# An antibody interface on aspartate 1-decarboxylase

A phenylalanine on a strand of aspartate 1-decarboxylase from Fibrobacterota lay at the centre of this site, within reach of both chains of an antibody Fv. Acidic residues and a tyrosine sat nearby, along with a short helix and the loop following it.

Target sequence: MTRRFLSAKLRDIVVTGAFIDYEGSITLDENYLEQTGILPFEEVHVLNVDTGTRFVTYAIKGKRGSGAVELNGPAAHLGKPGDRIMVLTYAYLTAEDIPHHKPRIVSILPK

Starting antibody: VH: QVQLLESGAELARPGASVKLSCKASGYLSTGPIWQWVRQRPGQGLEWIGAIDLNRDIIRYSQKFKGKATLTADTSSSTASMQLSSLASEDSAVYYCARYWLIGYYWGQGTSVTVSS VL: DIQMTQSPSSLSASLGGKVTITCKANQDMSDYVAWYQHKPGKGPRLLIYYANNLQSGISSRFSGSGSGRDYSFSISNLEPEDAATYYCLQMLSRRITFGGGTKLEIK

Computed backbone of the complex, before any changes:
């Protein structure tokens, strides 16, 4: 039996852009993906602190060092630049893995 | 001070090329997008194209494909537009803009005059 | 393609008066509409962002309202320096779209 656990959490980030003209996704600075272990095209949950919205999309790679946090496609209706968000991933763990599991939680402070 | 500084006025002959530039400072020195528009005498603002720096995508209005070439240099926070094969209808004021959170912030414009 | 239909194309109004300009989109904009003032020799200046938020340093005589497809912009207590062309701008897509503009004259 497997159970779903928090795998990664990227917190204290601010939306830097929102645009409807790409396919639905969230663009994240490559440094953020590396620090959390989130992979390109991995399913992510986005929580918008300022609107209370929670939605599911996938991550795509943004230019390293850009600070990019962009809502693309239909996600552009779910937040605005300047909104504070969190990005979460989940993993399926077996009973054997659960006691050893340590989620990756990364805080990015606004500049 | 936060500013977009556009290059100086250009006077060109038909068939020539000019290169316009725009430099951002302060918080405008970072951001995902540069925009370019123009205003011909007696007309509204007309979109030329945009650079999406985070995706390395450049988009042009159909009217300006082959006419305008957009580039940007992130290290100097500078965007450039080259206009080629200039004609009298290209006489206009050209504006750059930089995306920042709540909107676009615009330069003061560069006048391009094409005359024989 | 996102279209912004701005009206009227021109206005003439007296000092101390009030004017209202409208902008209608061809789809829901989720408040991704801004209002700009444009004077000759200067770049467009941001007045209102996200439909109804006043930009820092801009007089409270300027205001915006609306949602969905229908947006409005008003100037109260008109002053001589308000003579300008005003534009709505959509920012929902990476390609921006301006309305046709409204030239305001003060008499």
């Amino acid at each position: 039996m497997t159970r779903r656990f928090l795998s990664a959490k990227l917190r204290d980030i601010v939306v830097t852009g929102a645009f409807i003209d790409y396919e639905g996704s969230i663009t994240l600075d490559e440094n953020y993906l590396e620090q959390t272990g989130i992979l390109p095209f991995e399913e992510v949950h986005v929580l918008n602190v300022d609107t209370g919205t929670r939605f599911v999309t996938y991550a795509i790679k943004g230019k390293r060092g850009s600070g990019a946090v962009e809502l693309n496609g239909p996600a552009a209706h779910l937040g605005k630049p300047g909104d504070r968000i969190m990005v979460l991933t989940y993993a399926y763990l077996t009973a054997e893995d659960i006691p050893h599991h340590k989620p990756r939680i990364v805080s990015i402070l606004p500049k | 001070q936060v500013q977009l500084l556009e290059s100086g006025a250009e006077l060109a002959r038909p068939g020539a090329s000019v290169k316009l530039s725009c430099k951002a400072s302060g918080y405008l020195s970072t951001g995902p997008i540069w925009q370019w528009v123009r205003q011909r005498p007696g007309q509204g603002l007309e979109w030329i194209g945009a650079i999406d720096l985070n995706r390395d995508i450049i988009r042009y209005s159909q009217k300006f494909k082959g006419k305008a070439t957009l580039t940007a240099d992130t290290s100097s926070s500078t965007a450039s537009m080259q206009l080629s094969s200039l004609a009298s209808e290209d006489s206009a004021v050209y504006y750059c803009a930089r995306y920042w959170l709540i909107g676009y912030y615009w330069g003061q414009g560069t006048s391009v005059t094409v005359s024989s | 393609d996102i279209q912004m239909t701005q009206s009227p194309s021109s206005l003439s109004a007296s000092l101390g008066g009030k004017v209202t300009i409208t902008c209608k989109a061809n789809q829901d904009m989720s408040d991704y509409v801004a209002w700009y003032q444009h004077k000759p020799g200067k770049g467009p200046r941001l007045l209102i962002y996200y439909a109804n938020n006043l930009q820092s340093g801009i007089s409270s005589r300027f205001s915006g309202s609306g949602s969905g497809r229908d947006y409005s912009f008003s100037i109260s207590n008109l002053e001589p320096e308000d003579a300008a062309t005003y534009y709505c701008l959509q920012m929902l897509s990476r390609r921006i779209t301006f309305g046709g503009g409204t030239k305001l004259e003060i008499k």

All structures and outcomes were computed, with effects judged by comparing predicted interfaces, and none was measured. Each design was built on the best so far, called the parent, and its swaps were kept only if it improved on that parent. Numbering runs sequentially along each chain. Residues labelled heavy-chain or light-chain belong to the antibody.

## Around target F19 and K80

Light-chain Y50S and R94K together produced far looser predicted binding than the parent. R94, in CDR-L3, had lain against target F19, D21 and Y22, formed salt bridges with D21 and E70, and hydrogen-bonded to N72. Y50, in CDR-L2, had rested on target K80. Lysine keeps the charge but lacks arginine's broad hydrogen-bonding head, while serine offers little packing surface. Either loss could have mattered, but the variant could not be placed reliably on the target.

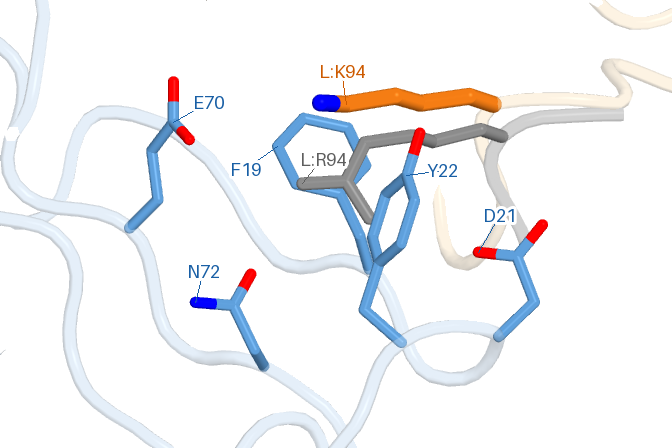
Light-chain R94K beside target F19, D21, Y22, E70 and N72, with the old side chain gray, the new one orange and target residues blue. These views use one predicted model apiece and draw its polar contacts as dashes; the text goes by what most predictions agree on, which may be fewer bonds.

The form with heavy-chain I33M and light-chain Y50D was predicted to grip the target less tightly. I33, in CDR-H1, had packed against target F19, which methionine only grazed. D50 still touched target K80 but formed no salt bridge despite its opposite charge. Poorer packing on F19 was a plausible cause, although neither swap was tested alone.

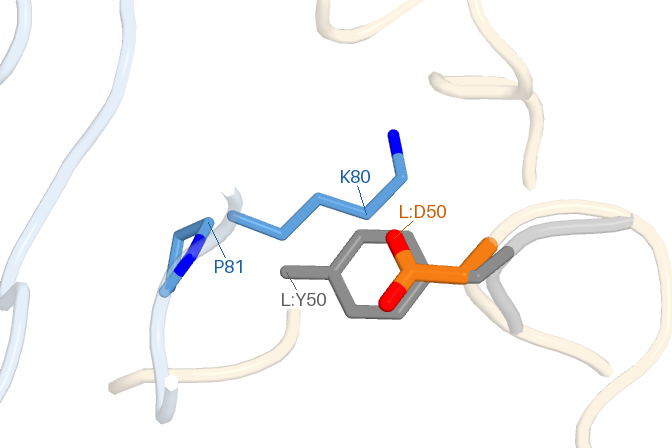
Light-chain Y50D beside target K80 and P81.

Heavy-chain I33L with light-chain Q55E scored better in the model and became the parent. Leucine kept the contact with target F19, while light-chain position 55 had no lasting target contact before or after. Leucine's different branching may have suited the ring, but several packing contacts elsewhere disappeared, and the contacts alone did not explain the gain.

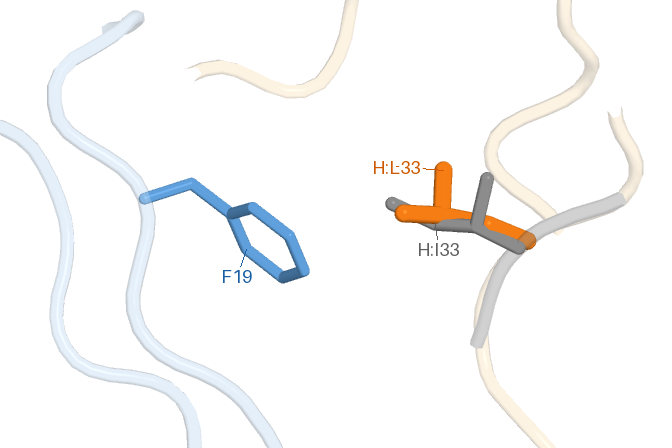
Heavy-chain I33L beside target F19.

Heavy-chain R59K with Y99R probably made a worse binder. In CDR-H2, position 59 lost its faint contact with target Y22. In CDR-H3, R99 still packed on target F19, but put a charge where an aromatic ring had been, possibly a poor match for that nonpolar surface. Light-chain Y32 also lost its hydrogen bond to the backbone of target A76.

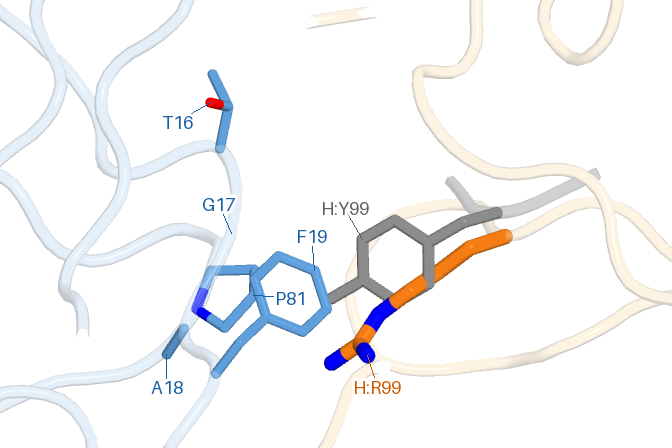
Heavy-chain Y99R beside target G17, A18, F19 and P81.

## The heavy-chain loops

Compared with the parent, heavy-chain D52E and R59K gave looser predicted binding. D52, in CDR-H2, had hydrogen-bonded to target Y22, whereas the longer glutamate found no steady partner. Position 59 brushed Y22 as before, and light-chain R94 lost its bond to target N72. Because R59K appeared in this design and the previous one, it could have contributed to both declines.

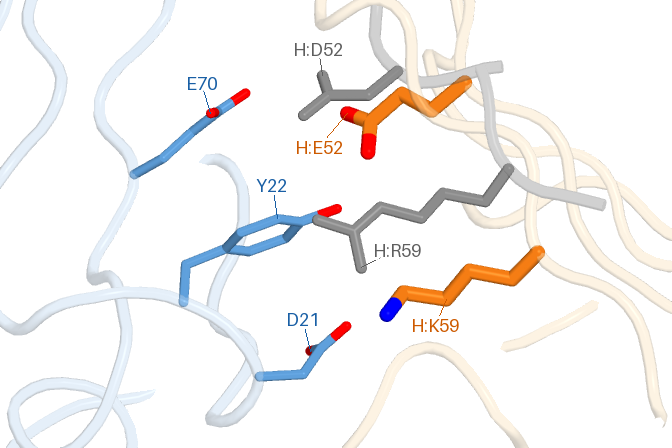
Heavy-chain D52E and R59K beside target D21, Y22 and E70.

The heavy-chain I102G form gripped about as tightly in the prediction, so the parent stayed. This CDR-H3 isoleucine had made no steady target contact, and glycine only skimmed target P81. Small gains and losses occurred elsewhere, but the side chain itself appeared dispensable.

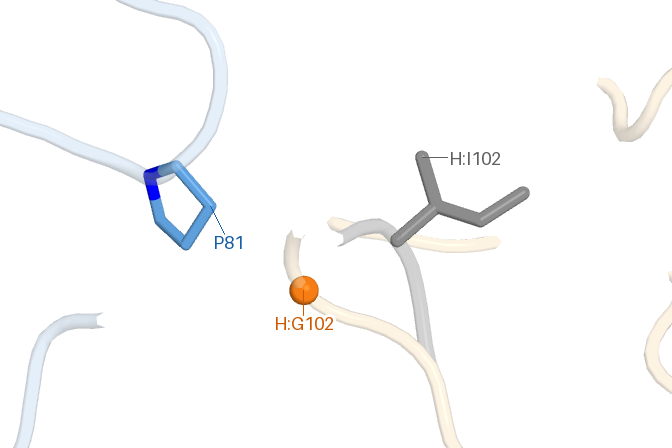
Heavy-chain I102G beside target P81.

Heavy-chain D52A was computed to be far worse, and left no dependable model of the complex. The aspartate had sat close to the like-charged target E70, so removing it might have been expected to help. However, the swap also removed the group that bonded to target Y22. Together with the glutamate result, this suggested a need for a short polar side chain, perhaps partly to organise the loop.

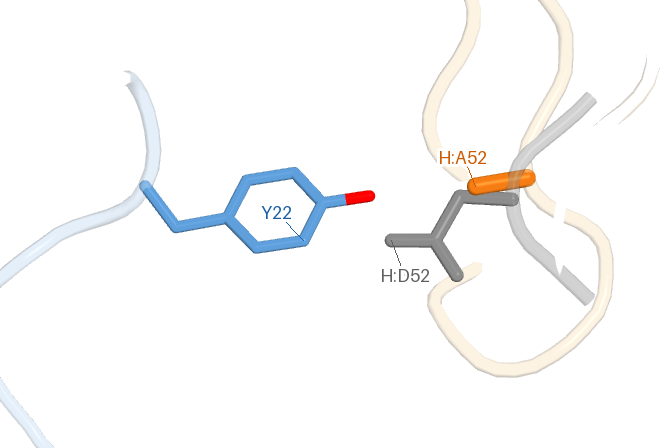
Heavy-chain D52A beside target Y22.

Heavy-chain N54T with light-chain S30P was probably a neutral change. Like asparagine, T54 packed on target A68 and E70 and hydrogen-bonded to E70, and it added a backbone bond to K63. In CDR-L1, proline traded serine's hydrogen bond to target H77 for packing, and gained a backbone bond to K80. Heavy-chain I57 lost contact with target Y22, so gains and losses may have cancelled.

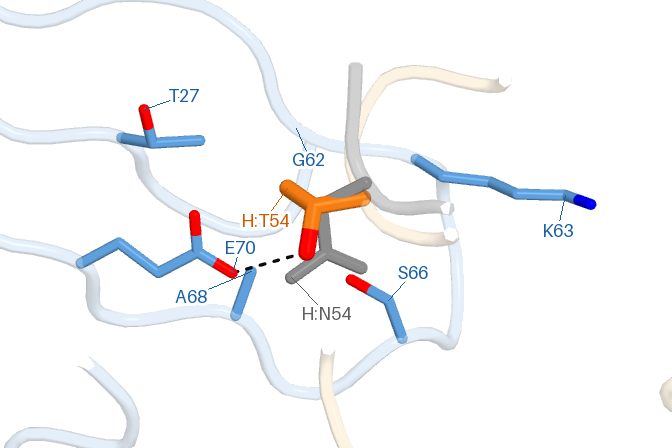
Heavy-chain N54T beside target K63, S66, A68 and E70.

Heavy-chain P32M and R55L produced tighter predicted binding, and both were carried forward. P32 had scarcely reached target T16 and E70, whereas the longer methionine lay against K63 and S66. L55 gave up arginine's contact with target I60 but kept Y22, offering that ring an uncharged surface.

Heavy-chain N54 now bonded to the backbone of target K63, and heavy-chain R59 engaged target D21. The loops seemed to have settled into a better fit, although neither swap could take sole credit. Heavy-chain D52 lost its bond to Y22 here, so that bond alone was unlikely to explain the aspartate's importance.

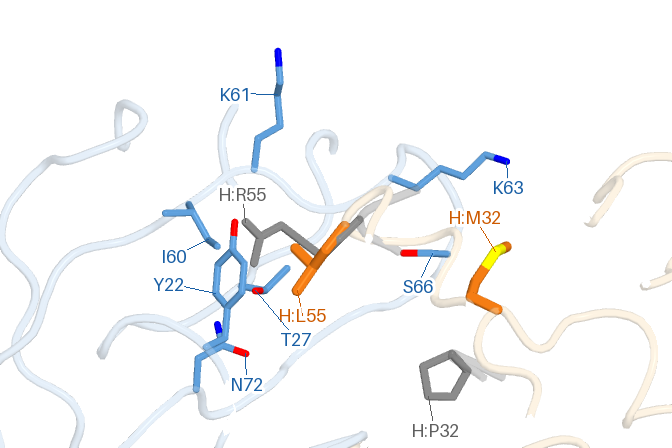
Heavy-chain R55L and P32M beside target Y22, I60, K63 and S66.

## The strand and loop at target F19 and D21

The form with heavy-chain L33F and light-chain M91V was predicted to grip far less tightly. F33 still packed on target F19, and V91, like methionine, only grazed target A18 and F19. Heavy-chain R59, however, lost its salt bridge to target D21. The bulkier ring may have crowded the centre, or valine may have supported CDR-L3 poorly. The small contact changes did not account for so large a drop.

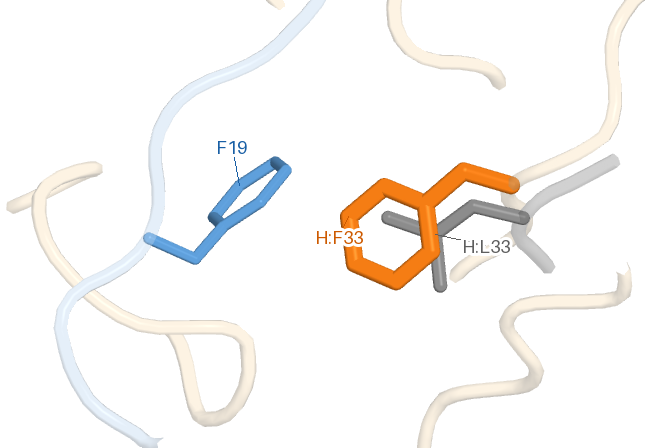
Heavy-chain L33F beside target F19.

Heavy-chain L33I with L101K came out equivalent to the parent in the model. Isoleucine maintained the packing on target F19, and position 101 stayed marginally in touch with target P81, peripheral enough, apparently, to accept a charge. Restoring isoleucine at no net cost also cautioned against crediting the earlier gain to leucine alone.

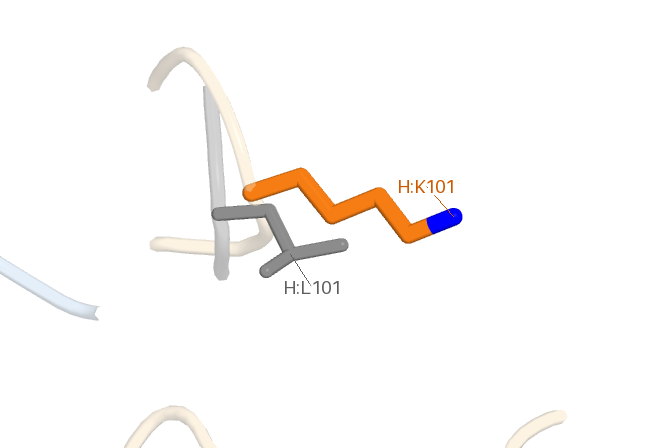
Heavy-chain L101K, with no target residue close enough to be drawn.

Heavy-chain Y99F with light-chain R94V probably gave a worse binder. V94 retained packing on target F19 and D21 and the backbone bond to D21, and added contact with Y22, but could not form arginine's salt bridge. Heavy-chain R59 also lost its hold on D21, while F99 shifted from F19 to target P81. Leaving D21 without its positive partners was a likely cost.

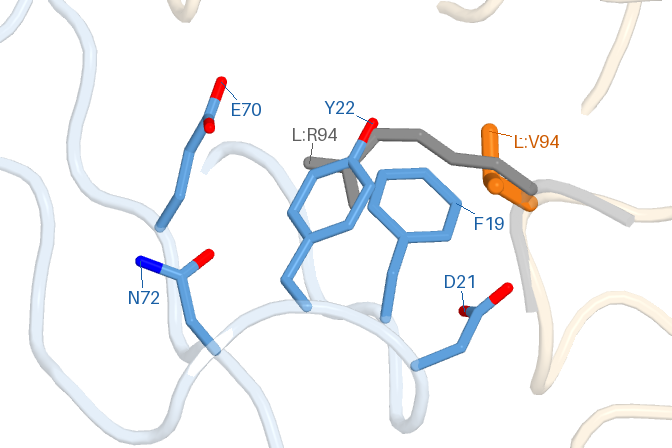
Light-chain R94V beside target F19, D21, Y22, E70 and N72.

## The rim at target A76 to P81

Light-chain Y32H, on its own, produced tighter predicted binding and became the parent. Tyrosine had packed on target A18, K80 and P81 and hydrogen-bonded to the backbone of A76 and G79. Histidine kept the A18 contact and those bonds while releasing K80 and P81. The smaller ring may have let the light chain seat more closely, since light-chain S30 now packed on target H77 and light-chain L92 moved from H77 to A76.

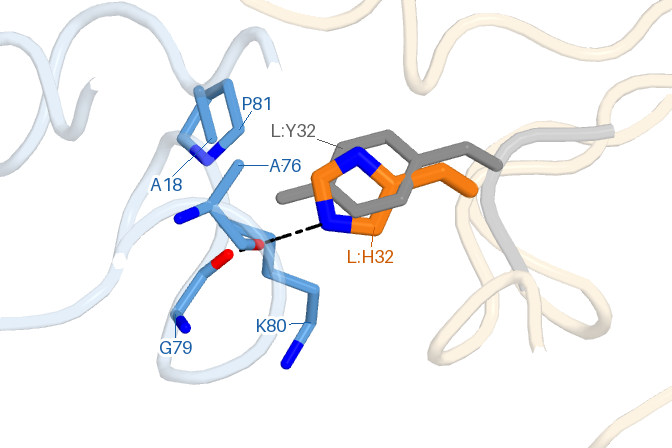
Light-chain Y32H beside target A18, A76, G79, K80 and P81.

The form with heavy-chain L101I and light-chain Y50T was modelled to grip about as tightly as the parent. I101 remained at the fringe, near target V15, T16 and P81. T50 kept tyrosine's contact with target K80 but lost P81, which heavy-chain I102 picked up. An aromatic ring at light-chain position 50 therefore seemed unnecessary in this setting.

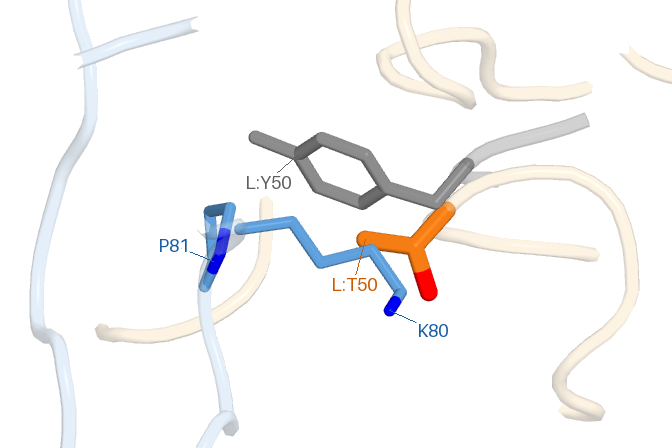
Light-chain Y50T beside target K80 and P81.

Heavy-chain Y99L with Y104L was computed to be roughly equivalent. L99 preserved the packing on target F19, while position 104 lost only a glancing contact with it. Given the earlier result with arginine, position 99 appeared to favor hydrophobic bulk without requiring a ring.

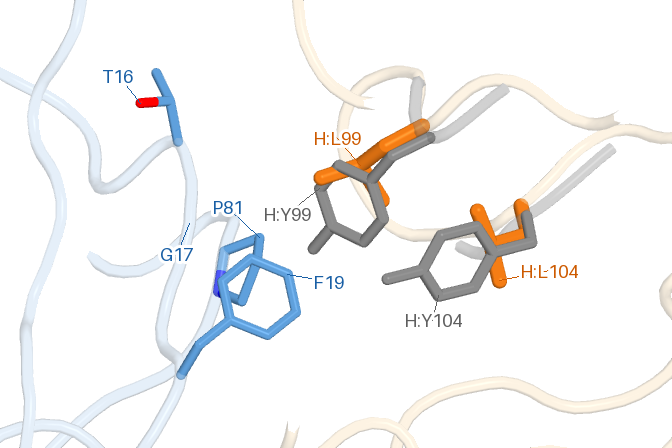
Heavy-chain Y99L and Y104L beside target T16, G17, F19 and P81.

Heavy-chain Y99F with light-chain M91L was probably neutral. F99 packed on both target F19 and P81, and L91 brushed target A18 and F19 as methionine had. The tyrosine hydroxyl seemed expendable, which pointed toward R94V as the costlier swap in the earlier pairing with Y99F.

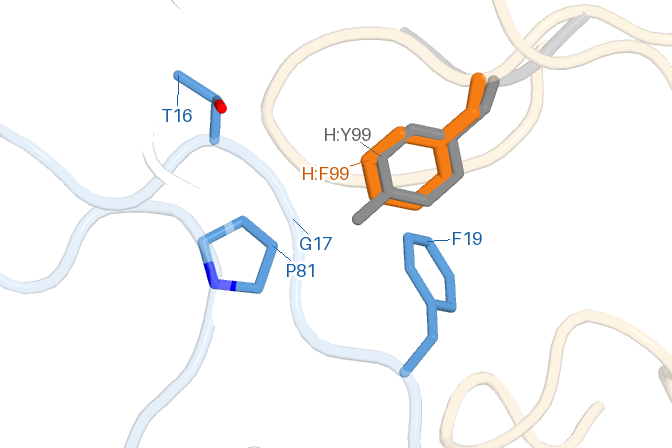
Heavy-chain Y99F beside target T16, G17, F19 and P81.

## What the target wants

The best design carried heavy-chain P32M, I33L and R55L with light-chain Y32H and Q55E. Its interface was modelled with confidence, and its predicted binding was far better than that of the starting antibody.

Final antibody: VH: QVQLLESGAELARPGASVKLSCKASGYLSTGMLWQWVRQRPGQGLEWIGAIDLNLDIIRYSQKFKGKATLTADTSSSTASMQLSSLASEDSAVYYCARYWLIGYYWGQGTSVTVSS VL: DIQMTQSPSSLSASLGGKVTITCKANQDMSDHVAWYQHKPGKGPRLLIYYANNLESGISSRFSGSGSGRDYSFSISNLEPEDAATYYCLQMLSRRITFGGGTKLEIK

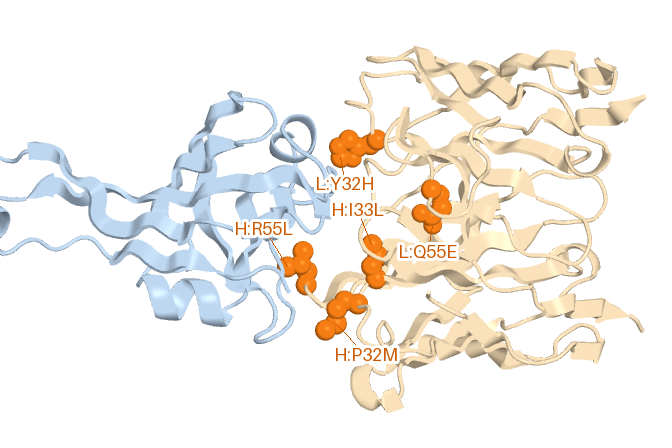
The final complex, with the target pale blue, the antibody pale orange and side chains that differ from the start as orange spheres.

The predictions favored hydrophobic cover for target F19, with leucine or isoleucine at heavy-chain 33 and tyrosine, phenylalanine or leucine at heavy-chain 99. At target D21 they favored arginines at light-chain 94 and heavy-chain 59. Heavy-chain L55 and I57 supplied nonpolar contact with target Y22, while heavy-chain M32 and N54 reached target K63.

On the light-chain side, histidine was preferred to tyrosine at position 32, bonding to the backbone of target A76 and G79, and L92 paired backbone to backbone with target I20. Heavy-chain 101, 102 and 104 appeared tolerant.

The clearest thing to avoid was removing heavy-chain D52, despite its proximity to target E70. With less certainty, because the swaps came in pairs, the predictions also disfavored replacing either arginine, even with lysine, putting methionine or phenylalanine at heavy-chain 33, and placing a positive charge at heavy-chain 99.